Biochemist: What surface of the target does this nanobody cover?

Structural biologist: A sheet of strands and adjoining loops on Photobacterium curlin subunit CsgB, rich in tyrosines and aspartates, with a cluster of lysines. All structures and binding effects here are computed, not measured.

Biochemist: The target sequence is: MKKLSLLISAALVSTSAAATGYYTDNKSDVKIKKNSDGNHVSVYQQSPGNYKGNKSKVYIKYGSDYNDVDVSQYGKKNRSGVYINHNSDHNYVTVNQKGYRNKSRVNIGYYADYNDVDVYQKGAYNYSSVSIKAGDWNSAYVKQYGHGNYSDIDILGENADYNDVTVKQLGDYSKSTVLIDDYYNGPTKYNTVFVKQSNNDYSNVEITNGSSYNTVYVTQY

The starting nanobody is: QLQLVESGGGLVQAGGSLRLSCTASGRSKAMGWFRQGPGKEREFVARILWRSGLTYYADSVKGRFTISRDNAKNTLYLQMNSLKSEDTAVYYCAASSRNAITDPEDYDSWGKGTRVTVSS

Numbering runs sequentially along each chain, not by an antibody scheme.

Binder Arg98 lies against target Asp118, Tyr120 and Tyr141. How does R98V affect the favourability of binding?

Structural biologist: It is predicted to rise, making this our reference, the design to build on. Valine keeps those partners, while binder Lys29 and Ser52 gain packing and Asn99 loses some. Perhaps the smaller side chain lets its neighbours settle closer.

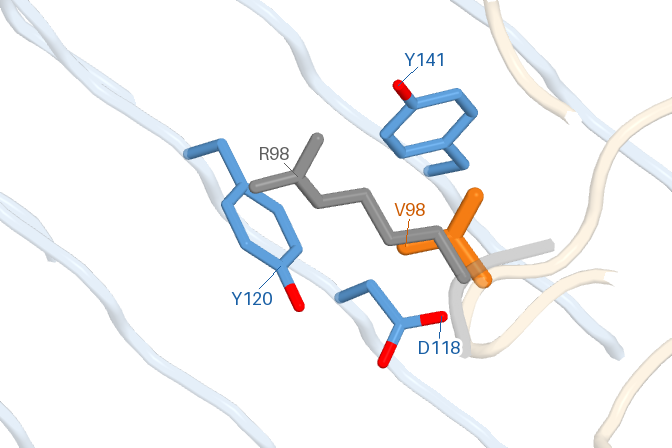
R98V beside Asp118, Tyr120 and Tyr141, with the old side chain gray, the new orange and target residues blue. Dashes in these pictures mark polar contacts in a single prediction; some don't hold up in repeat predictions, and the text doesn't count them.

Biochemist: Binder Leu54 rests on target Tyr162, Asp164 and Tyr190, Asn99 hydrogen-bonds to target Asp118, and Leu49 and Ile101 graze the surface. Does L49R/L54R/N99A/I101T push affinity up or down?

Structural biologist: Far down, by prediction, with no reliable binding pose. Crowding at position 49 or lost hydrogen bonding at 99 might contribute.

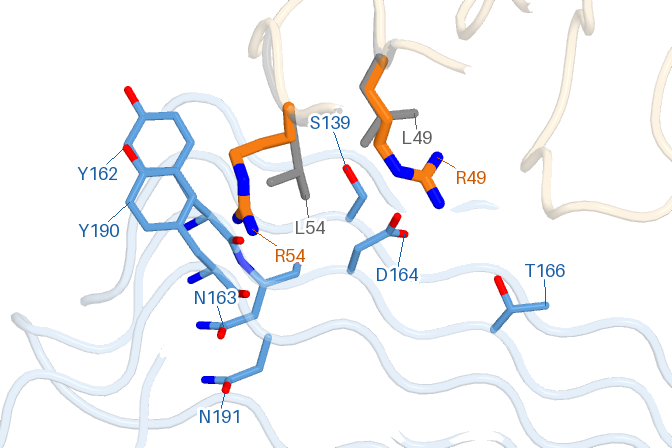
L54R and L49R overlaid on the earlier pose, near target Tyr162 and Asp164.

Biochemist: Binder Ser52 touches target Trp137 and Tyr162, near Leu54's patch, while Ile101 only brushes target Asp164, Thr166 and Thr192. Would I regret ordering S52N/L54N/I101F?

Structural biologist: No, predicted binding improves, and this becomes the reference. Both asparagines hydrogen-bond to the target's backbone and Asp164, while Phe101 meets target Thr192, Phe194 and Tyr217. Amides plausibly suit the aspartate, and a ring the aromatic patch, but their contributions aren't separable.

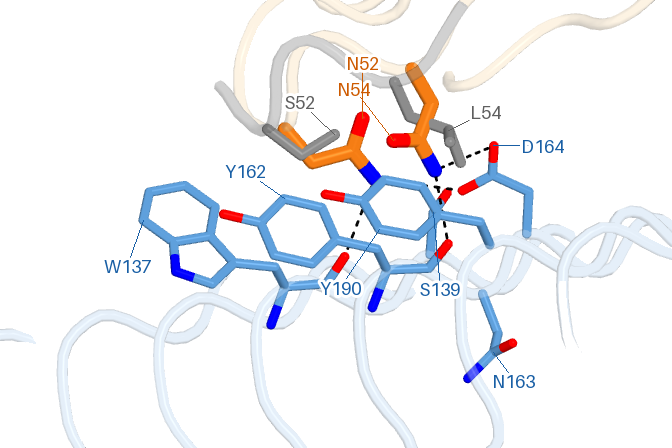
L54N and S52N near target Trp137, Tyr162 and Asp164.

Biochemist: Binder Lys29 and Asn99 both engage target Asp116 and Asp118, and Tyr56 hydrogen-bonds to target Tyr217. How would K29R/Y56I/N99Y fare against the reference?

Structural biologist: Far worse, the predictions say, and no trustworthy pose emerges. Isoleucine cannot make Tyr56's hydrogen bond, and tyrosine may be too bulky at 99.

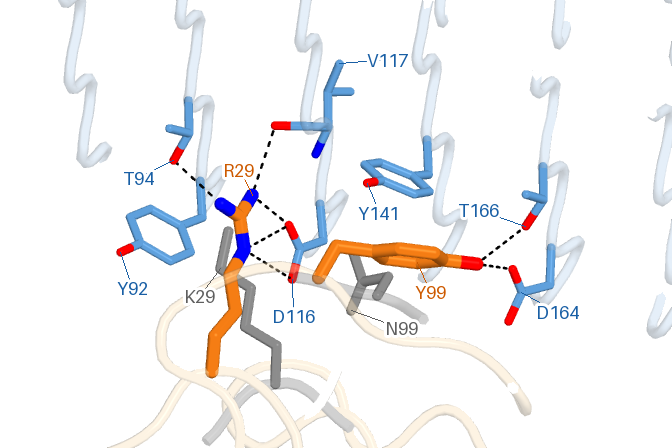
N99Y and K29R near target Tyr92, Asp116 and Tyr141.

Biochemist: Binder Arg51 bonds to the target backbone at His90 and Asn115, Asn54 to target Asp164, and Val98 and Phe101 cover aromatic patches. What does R51A/N54E/V98I/F101Y do to binding favourability?

Structural biologist: The computed favourability drops sharply, leaving the placement uncertain. Removing a positive charge and adding a negative one probably suits this aspartate-rich area poorly.

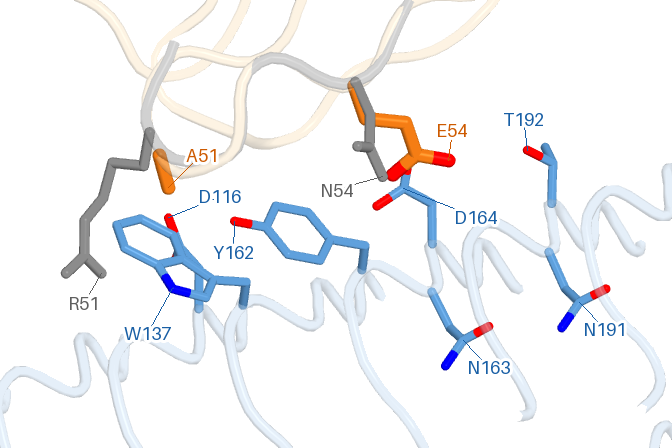
R51A and N54E overlaid on the earlier pose, near target Asp116 and Asp164.

Biochemist: Binder Glu105 and Asp106 pair with target Lys168, Asp106 also with target Lys143. Asn52 bonds to target Asp164, which Leu49 skims. Does L49S/N52G/E105D/D106Y raise or lower affinity?

Structural biologist: It lowers predicted affinity greatly. There is no dependable pose, but losing Asp106's charge and Asn52's amide could both matter.

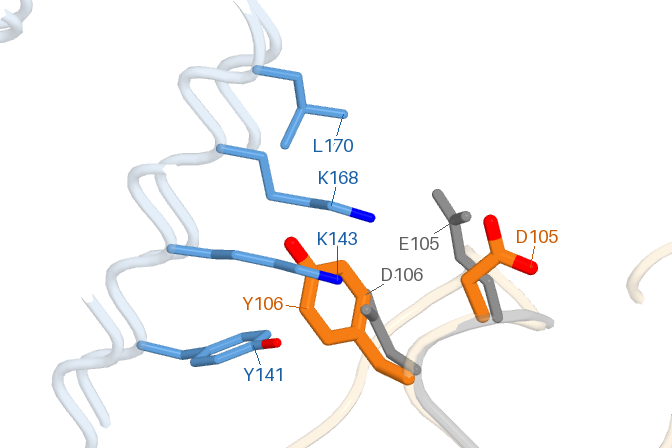
D106Y and E105D overlaid on the earlier pose, near target Lys143 and Lys168.

Biochemist: Binder Asn99 hydrogen-bonds to target Asp116, Asp118 and Ser139, and Glu105 pairs with target Lys168. Pro104 and Tyr107 lack steady partners. Is N99T/P104E/E105D/Y107F an order I'd regret?

Structural biologist: No, modelled binding improves, giving a new reference. Thr99 sits against target Asp116 and Ser139 and keeps the backbone bond to Asp118. Asp105 retains the salt bridge, binder Arg51 gains one to target Asp116, and Leu49 now leans on target Asp164. Positions 104 and 107 remain unengaged. The fit may be closer, though no single mutation earns the credit.

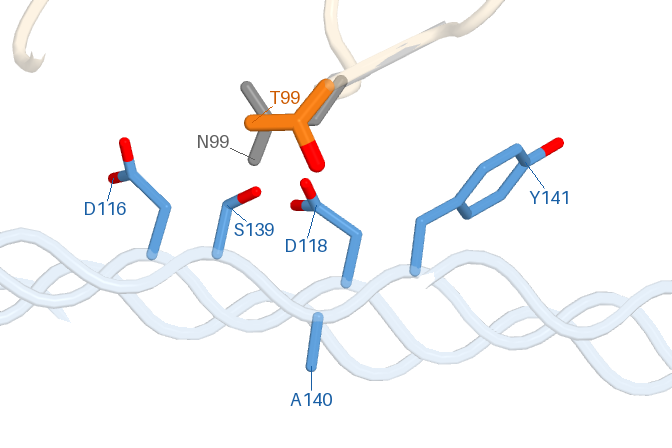
N99T beside target Asp116, Asp118 and Ser139.

Biochemist: Binder Asp103 bridges target Lys168 and Lys196, Arg51 and Asp105 hold those salt bridges, and Ser97 hardly reaches the target. How would R51E/S97Y/D103V/D105E compare?

Structural biologist: It is expected to bind far worse, with no credible pose. Glu51 would probably repel target Asp116, and valine cannot pair with lysines.

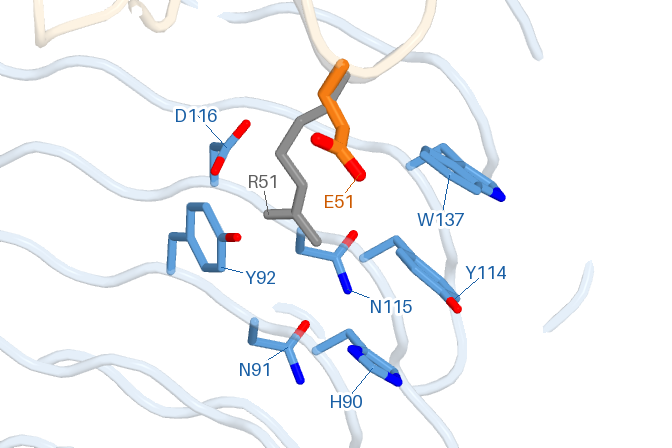
R51E overlaid on the earlier pose, near target Tyr92, Tyr114 and Asp116.

Biochemist: Binder Asn52 bonds to target Trp137 and Asp164, Thr99 touches target Asp116, and Phe101 covers target Phe194. How does favourability respond to N52S/T99N/F101P?

Structural biologist: It falls in the prediction. Ser52 keeps the packing without the hydrogen bonds, and Pro101 makes no lasting contact. Asn99 adds hydrogen bonds, apparently not enough to compensate.

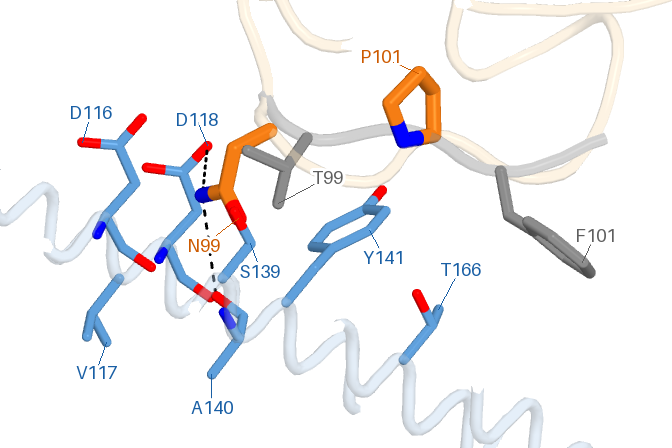
T99N and F101P near target Asp116, Asp118 and Thr166.

Biochemist: Binder Asp103 and Asp106 hold the target's lysines and Phe101 its aromatic patch, while Trp50 has no steady partner. Which way does W50R/F101L/D103E/D106L move affinity?

Structural biologist: Steeply down, as modelled, and the binder cannot be placed confidently. I suspect the lost charge at 106, though this round doesn't isolate it.

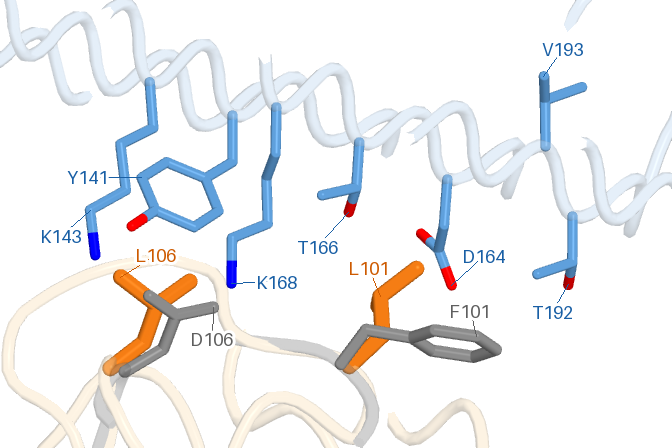
D106L and F101L overlaid on the earlier pose, near target Lys143, Lys168 and Thr192.

Biochemist: Binder Asn54 bonds to target Tyr162 and Asp164, Val98 touches target Asp118, Tyr120 and Tyr141, and Asp105 pairs with target Lys168. Would I be sorry to order N54F/V98I/D105E?

Structural biologist: Probably; predicted binding is much worse, with no convincing pose. Phenylalanine lacks the amide, and enlarging all three side chains may spoil the fit.

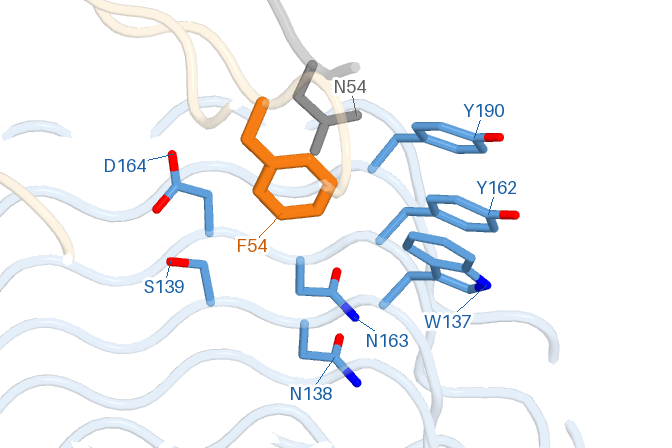
N54F near target Tyr162, Asp164 and Tyr190.

Biochemist: Binder Ser97 grazes target Asp118 and Tyr120 beside Val98, and Asp103 bridges target Lys168 and Lys196. Where would S97N/V98I/D103S stand against the reference?

Structural biologist: Far behind in predicted binding. Asn97 has no stable contact, Ile98 keeps only target Tyr141, and Ser103 scarcely reaches target Lys168. Lost salt bridges and poorer packing likely share the blame.

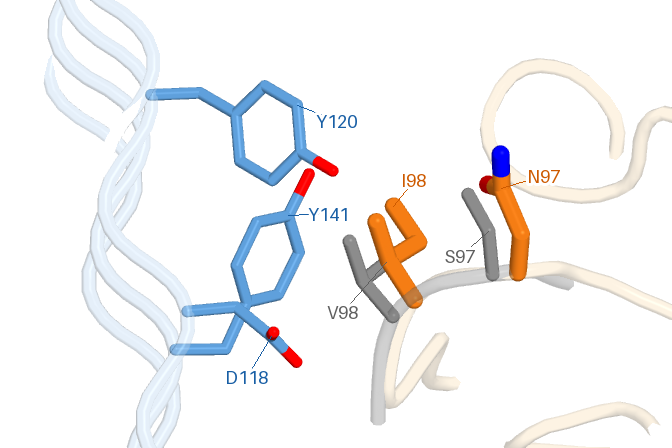
V98I and S97N beside target Asp118, Tyr120 and Tyr141.

Biochemist: Binder Asn54 engages target Asp164, Val98 and Thr99 meet target Asp118, and Asp105 holds target Lys168. How does N54L/V98Y/T99N/D105E change favourability?

Structural biologist: A large decrease is predicted. Leu54 trades hydrogen bonds for packing on target Tyr162 and Tyr190, and Tyr98 misses target Tyr120. Those changes may outweigh Asn99's restored hydrogen bonds, while Glu105 keeps the salt bridge.

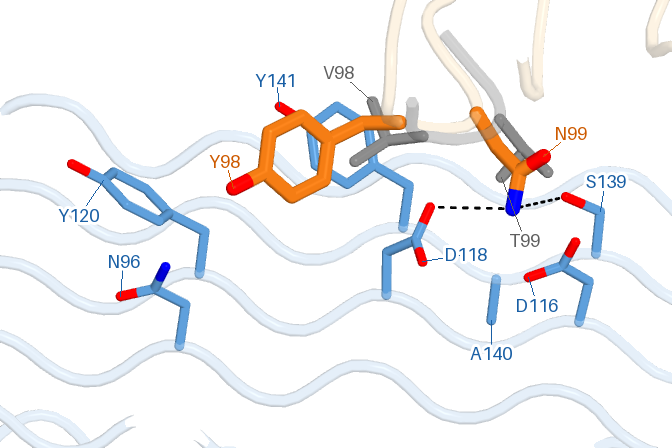
T99N and V98Y near target Asp118, Tyr120 and Tyr141.

Biochemist: Binder Asn52 and Asn54 both hydrogen-bond to target Asp164, and Phe107 has no regular partner. Does N52S/N54R/F107Y send affinity up or down?

Structural biologist: Neither, the predictions suggest, so the reference stays. Ser52 loses its hydrogen bonds, but Arg54 reaches target Tyr190 and bonds to Thr192 and the backbone of Tyr162 and Asn191, possibly compensating. Binder Tyr107 stays unengaged.

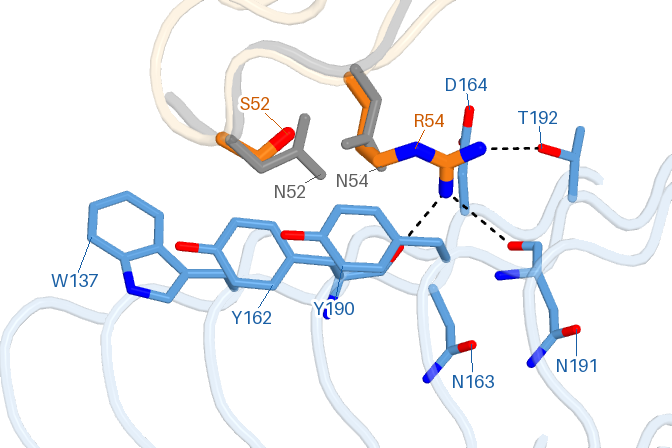
N54R and N52S near target Trp137, Tyr162 and Tyr190.

Biochemist: Binder Leu49 leans on target Asp164. Would ordering L49G be a cause for regret?

Structural biologist: Probably, since computed binding is far weaker. Glycine loses that contact, and binder Arg51 loses target Tyr114 and Asp116, although binder Trp50 and Lys29 pick up the aspartate. Leucine may brace its loop, which would explain so large an effect from a modest contact.

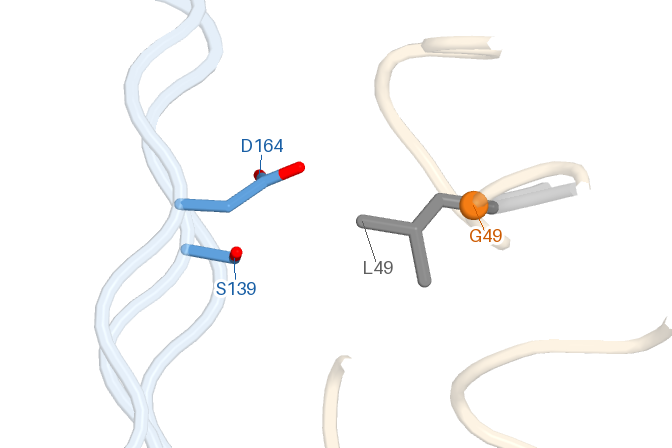
L49G beside target Ser139 and Asp164.

Biochemist: Binder Asp105 and Asp106 hold the target's lysines, Asn54 its Asp164, and Val98 its Tyr120 and Tyr141. How would a binder carrying N54W/V98H/D105G/D106V fare?

Structural biologist: Much worse than the reference, by prediction, with no settled pose. Stripping two acids from beside the lysines is a plausible cause, as is the added bulk.

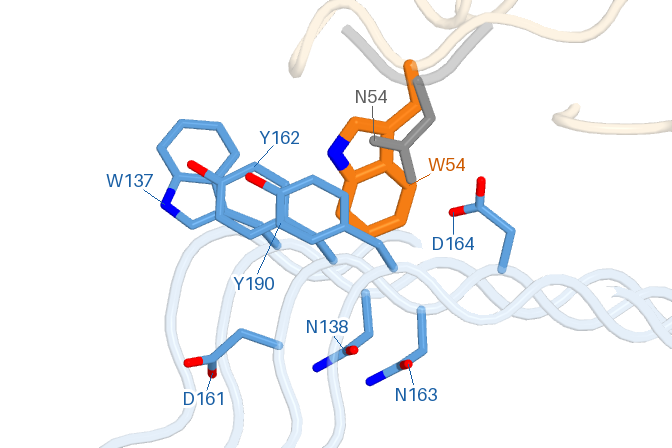
N54W overlaid on the earlier pose, near target Trp137, Tyr162 and Tyr190.

Biochemist: Which design comes out best?

Structural biologist: The one combining R98V, S52N/L54N/I101F and N99T/P104E/E105D/Y107F. It is predicted to bind far better than the start, with moderate confidence in its interface.

Its sequence is: QLQLVESGGGLVQAGGSLRLSCTASGRSKAMGWFRQGPGKEREFVARILWRNGNTYYADSVKGRFTISRDNAKNTLYLQMNSLKSEDTAVYYCAASSVTAFTDEDDFDSWGKGTRVTVSS

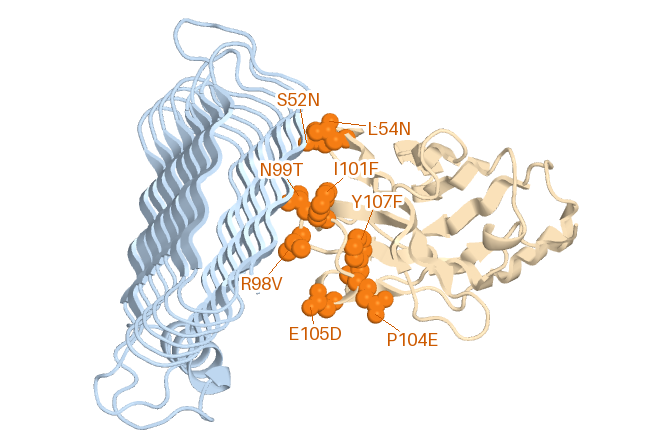
The final complex, target pale blue and binder pale orange, with mutated side chains as orange spheres.

Biochemist: So what does this target want from a binder?

Structural biologist: The predictions favour matched charges: binder aspartates at 103, 105 and 106 facing target Lys143, Lys168 and Lys196, and binder Lys29 and Arg51 facing target Asp118 and Asp116. Near target Asp164, they favour leucine at 49 and hydrogen-bond donors at 52 and 54, where two asparagines or a serine and arginine pair serve similarly. Compact Val98 and Thr99 suit the middle of the sheet, and Phe101 suits target Phe194 and Tyr217.

They disfavour glycine at 49, and combinations that remove those acids or Arg51, enlarge residue 98, or put an aromatic ring at 54. Only the preferences for Val98 and Leu49 rest on single mutations; the others are inferred from contacts and grouped changes.